Q: How can a small binder cover a hydrophobic patch and also suit the charged side chains around it? That is the problem at this site on an XRE family transcriptional regulator from unclassified Microbacteriaceae.

The target is: MVVQFRNLTTTWHDPIDQWPYEAVVTTIERGLVADWQPIVKDIRRRPFGRIASYVAHYAKAPDDDAAAAFFSEALRRARADQEDSERDEVIKRIRLAIESSKMSQGDFAKVVGTSASRLSTYLSGAVTPSATMLIRVENFAKKQD

The starting minibinder is: MDKFLVSLVKQFIKSLKKLPDEEARETASQLLSKFLKQAKTASKPERPPLLSILFDLFFAFFDDD

Predicted starting complex, target first:
Amino acid sequence: MVVQFRNLTTTWHDPIDQWPYEAVVTTIERGLVADWQPIVKDIRRRPFGRIASYVAHYAKAPDDDAAAAFFSEALRRARADQEDSERDEVIKRIRLAIESSKMSQGDFAKVVGTSASRLSTYLSGAVTPSATMLIRVENFAKKQD
Amino acid sequence: MDKFLVSLVKQFIKSLKKLPDEEARETASQLLSKFLKQAKTASKPERPPLLSILFDLFFAFFDDD
């Protein structure tokens, strides 16, 4: 990787997913807050990706400066949002499967091998089903269609 | 952060957005640098409001579409 990070005022020549750890740290530590934009955008889009892991490593000591505190908080928010979105998608897929089956929630629970109360916890988001349970739920709904 | 202070920051952001985009981003960048410096030296109780202002300004002017 050649040094091209001094051109952070417009568009970057290198895609951010090619940035080594040192490029991320240099951008954070330059003190030009506008130059943080590509990093913040990427961790919001991919909060468990490679750039996010670099940010997590940089921010390990959150009491050492305000930039570390900013990125620690930005990453925490991005990860929470992604996890909420994933949970909501699981709930949506179960709900659609039950709707497609044209069965009561209680009857659907029995045919996929769980209880009505356990299925209710899946629909509320209190408990996430196993991957095999989600597969079972969707496969049953497909057969009824 | 006080409801009055939050309202003032939002009104200030609104006023900045009336400027040409480059001028608004330059002004926002200068303010962000100042608030970052203040947050670095702030006492623990003062730091969260400064970080909140940093977040508001950053996402108003530097959170791309």
């Amino acid at each position: 990787m050649v040094v091209q990070f001094r051109n952070l005022t417009t568009t970057w020549h290198d895609p951010i997913d090619q940035w080594p750890y040192e490029a991320v740290v240099t951008t954070i530590e330059r003190g030009l807050v506008a130059d943080w934009q590509p990093i913040v955008k990427d961790i919001r889009r991919r909060p468990f990706g490679r750039i996010a892991s670099y940010v997590a490593h940089y921010a390990k000591a959150p009491d050492d400066d305000a930039a570390a505190a900013f990125f620690s908080e930005a990453l925490r928010r991005a990860r929470a949002d992604q996890e909420d979105s994933e949970r909501d998608e699981v709930i949506k897929r179960i709900r659609l499967a039950i709707e497609s089956s044209k069965m009561s929630q209680g009857d659907f629970a029995k045919v996929v091998g769980t209880s009505a109360s356990r299925l209710s916890t899946y629909l509320s988001g209190a408990v996430t089903p196993s991957a095999t349970m989600l597969i079972r739920v969707e496969n049953f709904a497909k057969k009824q269609d | 952060m006080d409801k009055f202070l939050v309202s003032l920051v939002k009104q200030f952001i609104k006023s900045l957005k009336k400027l040409p985009d480059e001028e608004a981003r330059e002004t926002a960048s200068q303010l962000l640098s100042k608030f970052l410096k203040q947050a670095k030296t702030a006492s623990k109780p003062e730091r969260p409001p400064l970080l909140s202002i940093l977040f508001d300004l950053f996402f108003a002017f530097f959170d791309d579409d």

A: Every structure and binding effect here comes from computer models of the complex, not from measurement. Each step edits the template, the best binder so far.

Q: What comes of lysine in place of Leu51, valine in place of Leu54 and tyrosine in place of Phe58?

A: The design ranks worse. Neither it nor the start docks reliably, so contacts cannot say why.

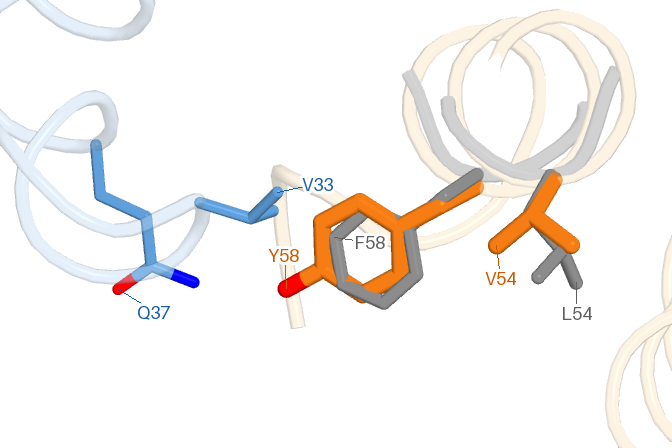
Binder Tyr58 and Val54 near target Val33 and Gln37, with old side chains overlaid in gray, new ones orange and target residues blue. Each close-up shows one of several predicted models, with close polar atoms joined by dashes; the text counts only contacts that most of the models share.

Q: And glutamate in place of Leu51, phenylalanine of Leu54, tryptophan of Phe62 and glutamine of Asp65?

A: A predicted loss, with the binder's placement still uncertain.

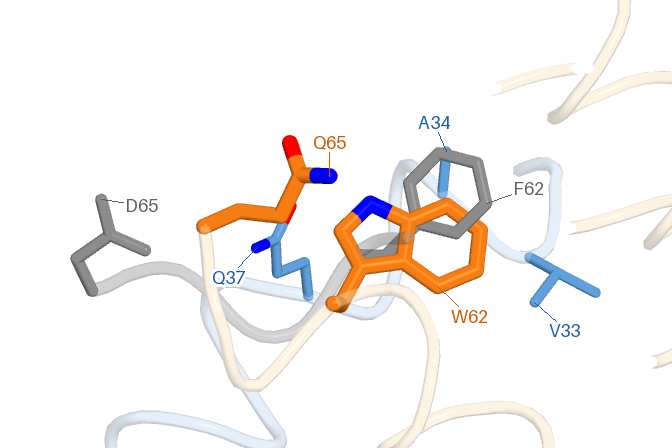
Binder Trp62 and Gln65 near target Val33, Ala34 and Gln37.

Q: Phenylalanine in place of Lys40, tryptophan of Leu51, tyrosine of Phe62 and serine of Asp65?

A: These are predicted to diminish binding, and no dependable interface emerges.

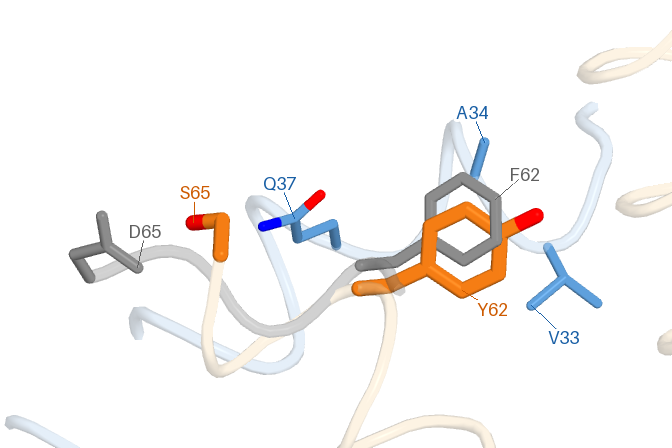
Binder Tyr62 and Ser65 near target Val33, Ala34 and Gln37.

Q: Just leucine in place of Lys40?

A: The ranking is essentially unchanged and the docking unresolved, so the start remains the template.

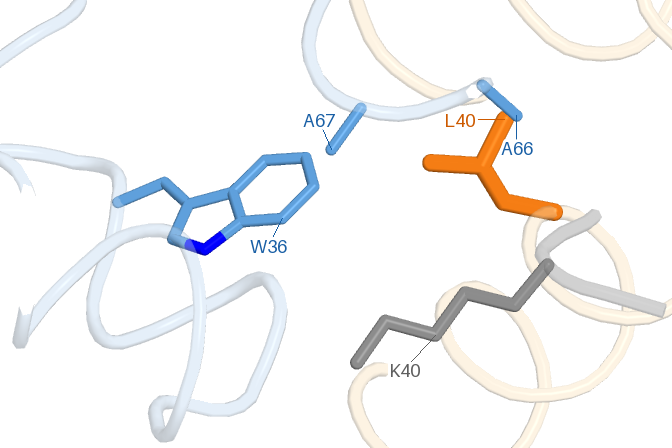
Binder Leu40 near target Trp36, Ala66 and Ala67.

Q: Tyrosine in place of Ser33, glutamate of Leu51, methionine of Phe58 and tyrosine of Phe62?

A: This ranks worse, with no trustworthy contacts to interpret.

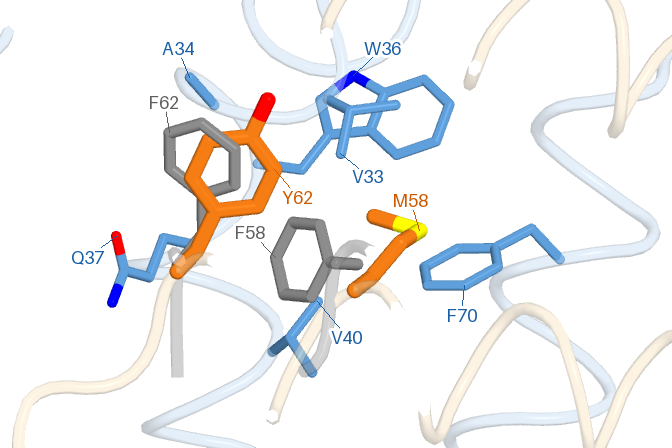
Binder Met58 and Tyr62 near target Val33, Trp36 and Phe70.

Q: Glutamine in place of Ser33, isoleucine of Leu51 and tyrosine of Phe59?

A: A predicted gain, and the new template. The binder now has a defined position: Gln33 on its second helix meets target Leu32 and Val33, while on its third, Ile51 touches target Ala69 and Tyr59 lies against target Val40 and Arg44. No single edit can take the credit.

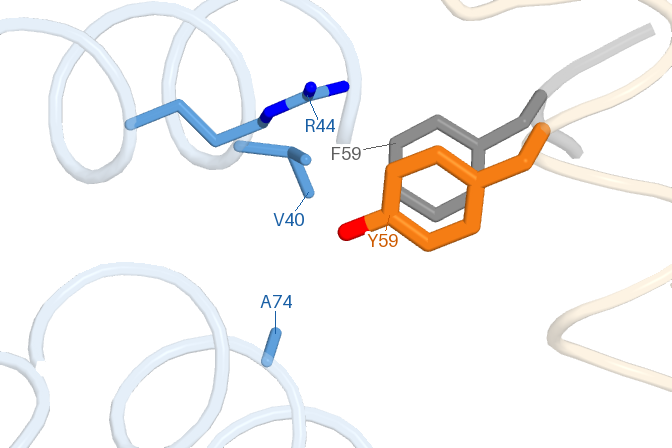
Binder Tyr59 near target Val40, Arg44 and Ala74.

Q: Alanine in place of the binder's Leu32?

A: It ranks far better and is carried forward. Both side chains touch target Val33 from the second helix, but binder Gln33 now hydrogen-bonds to that valine's backbone, and binder Ile51 reaches target Ala66. The smaller residue may let the helices settle more favorably, despite a lost salt bridge between binder Lys44 and target Asp63.

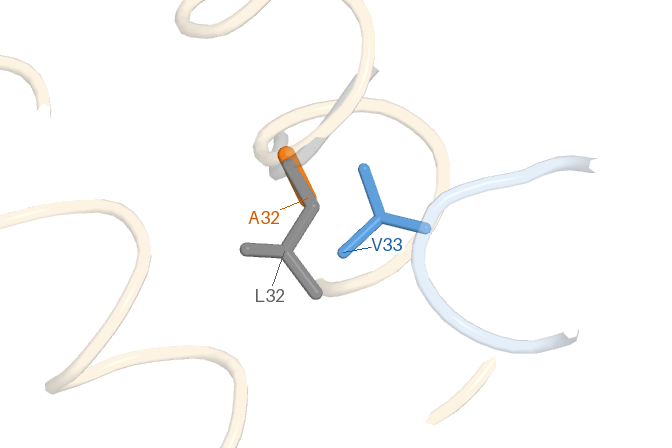
Binder Ala32 near target Val33.

Q: Phenylalanine in place of Leu36, methionine of Ala39, isoleucine of Phe55 and leucine of Phe62?

A: Together they are predicted to boost binding, and all enter the template. On the second helix, Phe36 adds target Leu32 to contacts with Val33 and Trp36, and Met39 reaches target Trp36 and Phe70, where alanine only grazed Ala66. Ile55, on the third, keeps target Phe70, Glu73, Ala74 and Arg77. Loop residue 62 shifts from target Val33 and Ala34 to Gln37, Val40 and Lys41. Fuller hydrophobic coverage may help, as may a new salt bridge from binder Asp56 to target Arg77.

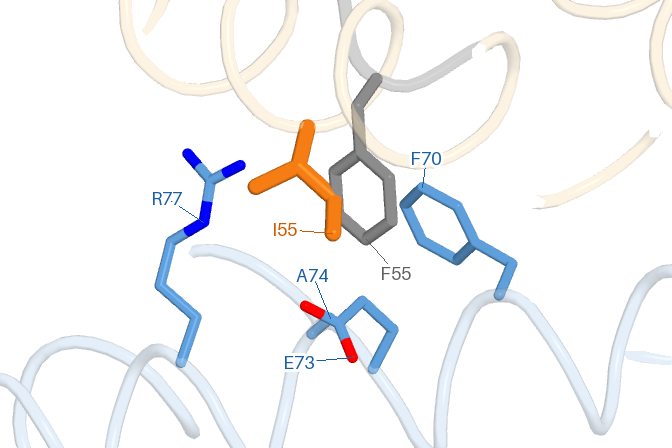
Binder Ile55 near target Phe70, Glu73, Ala74 and Arg77.

Q: Glycine in place of Leu8, leucine of both Ile55 and Phe58, and serine of Asp64?

A: A large predicted loss. Residue 55 loses target Glu73, and residue 58 loses target Trp36 and Val40, suggesting that leucine fills these spaces less well. Glycine, away from the interface, could also loosen the first helix.

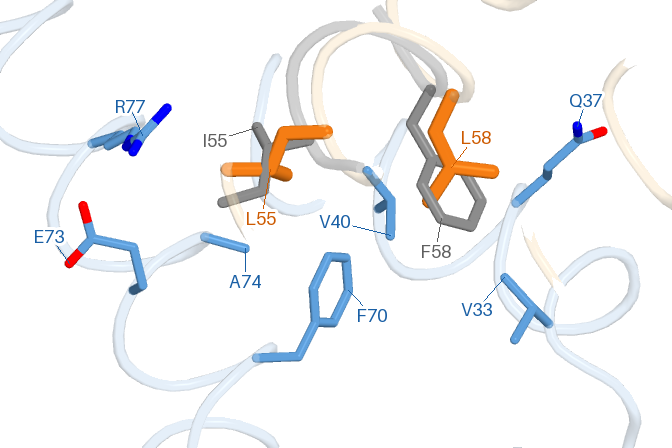
Binder Leu55 and Leu58 near target Val33, Val40, Phe70 and Glu73.

Q: Arginine in place of Tyr59?

A: That ranks worse. Tyrosine rests against target Arg44 and Arg77. Arginine gains a salt bridge to target Asp81 but gives up Arg77 and brings positive charge close to Arg44, which probably outweighs the new pairing.

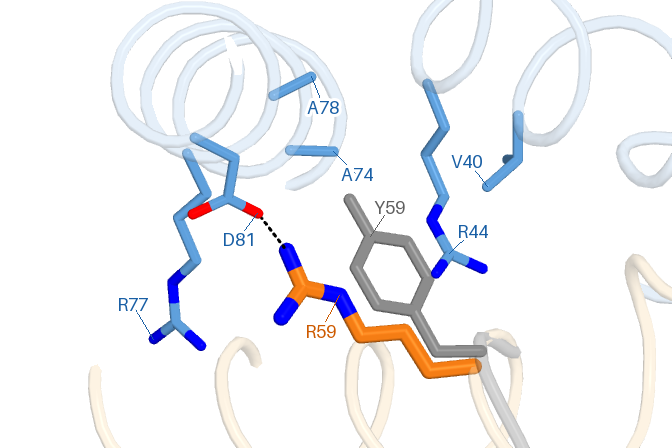
Binder Arg59 near target Arg44, Arg77 and Asp81.

Q: Leucine in place of Lys44, valine of Ile55, asparagine of Phe58 and methionine of Asp64?

A: The set is predicted to diminish binding sharply. Val55 keeps isoleucine's partners, but Asn58, though hydrogen-bonded to target Gln37, loses Val33, Trp36 and Val40. A small polar group seems a poor substitute for the ring, although the other edits may contribute.

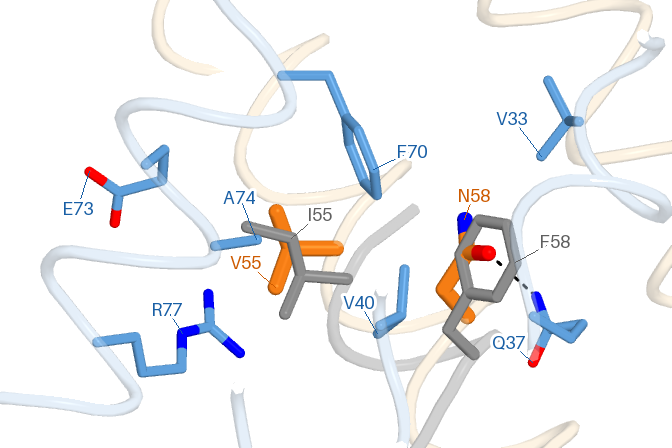
Binder Val55 and Asn58 near target Val33, Gln37 and Phe70.

Q: Tryptophan in place of Leu54, arginine of Ile55, leucine of Asp56 and phenylalanine of Leu62?

A: The result ranks far worse. The binder sits differently, and all four positions lose steady contact, including the salt bridge to target Arg77. Added bulk and charge may not fit beside target Phe70.

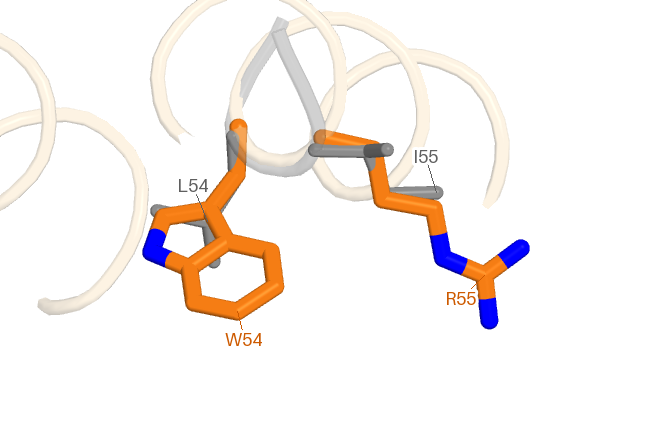
Binder Arg55 and Trp54 overlaid with the old side chains, with no target residue near enough to draw.

Q: Valine in place of Phe36, methionine of Leu54 and tyrosine of Phe58?

A: The predicted loss is large. Val36 only brushes target Gly31 and Val33, whereas phenylalanine covers Leu32, Val33 and Trp36. Met54 and Tyr58 retain the old contacts, and the tyrosine adds a hydrogen bond to the backbone of target Val33. That points toward position 36 without isolating it.

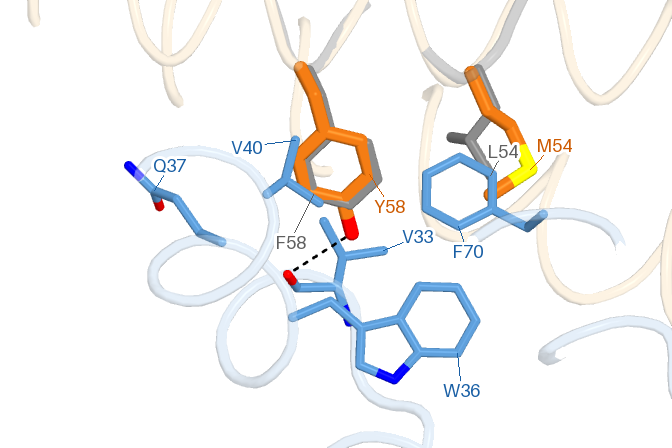
Binder Tyr58 and Met54 near target Val33, Trp36 and Phe70.

Q: Glutamate in place of Asp56?

A: It ranks worse. Both acids pair with target Arg77, so the contacts do not explain the difference.

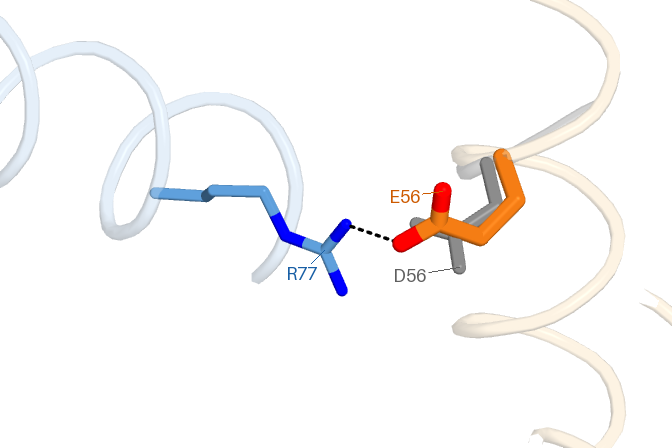
Binder Glu56 near target Arg77.

Q: Glutamate in place of both Ser7 and Asp56, valine of Glu46 and methionine of Ala60?

A: A predicted loss. Val46 gains contact with target Asp64, Ala66 and Ala69, while residues 7 and 60 stay off the interface. The salt bridge to target Arg77 disappears, which may matter, though Glu56 alone ranks worse even with it intact.

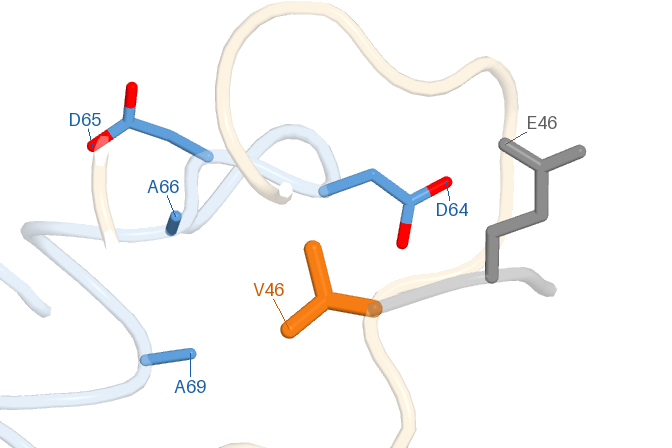
Binder Val46 near target Asp64, Asp65, Ala66 and Ala69.

Q: Lysine in place of Ala32, glutamine of Ile55, isoleucine of Phe58 and tryptophan of Asp64?

A: This ranks far worse, and the binder can no longer be placed reliably. Crowding near target Val33 and poorer packing around target Phe70 are plausible causes, but there are no dependable new contacts to check.

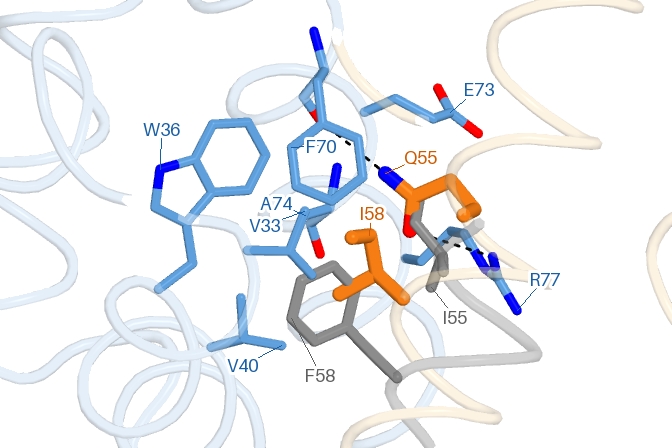
Binder Gln55 and Ile58 near target Val33, Trp36, Phe70 and Arg77.

Q: Which design ranks best overall?

A: The template carrying Ala32, Gln33, Phe36, Met39, Ile51, Ile55, Tyr59 and Leu62. It ranks far better than the start and has a confidently predicted interface.

Its sequence is: MDKFLVSLVKQFIKSLKKLPDEEARETASQLAQKFFKQMKTASKPERPPLISILIDLFYAFLDDD

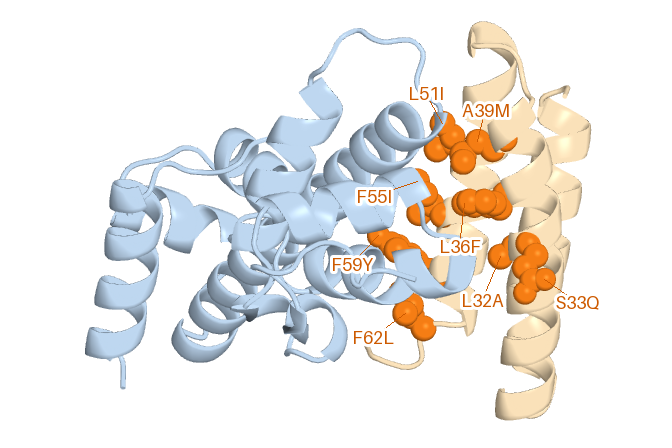
The final complex, with the target pale blue, the binder pale orange and side chains that differ from the start as orange spheres.

Q: What does this target want from a binder?

A: The predictions favor a hydrophobic face built from two helices. Binder Phe36 and Met39 cover target Leu32, Val33, Trp36 and Phe70 between them. Binder Ile51, Leu54 and Ile55 gather around that same Phe70, and binder Phe58 spans target Val33, Trp36, Gln37, Val40 and Phe70, with the binder's Leu62 alongside. The clearest single lesson is small alanine over leucine at binder position 32, beside target Val33.

At the charged edge, the models prefer tyrosine at binder position 59, against target Arg44 and Arg77, and aspartate over glutamate at binder position 56. They disfavor arginine at 59. Designs that shrink Phe36 or replace Ile55 or Phe58 in the best binder also rank far worse, though always alongside other edits. In these predictions, an extra hydrogen bond or salt bridge does not rescue a design that gives up packing.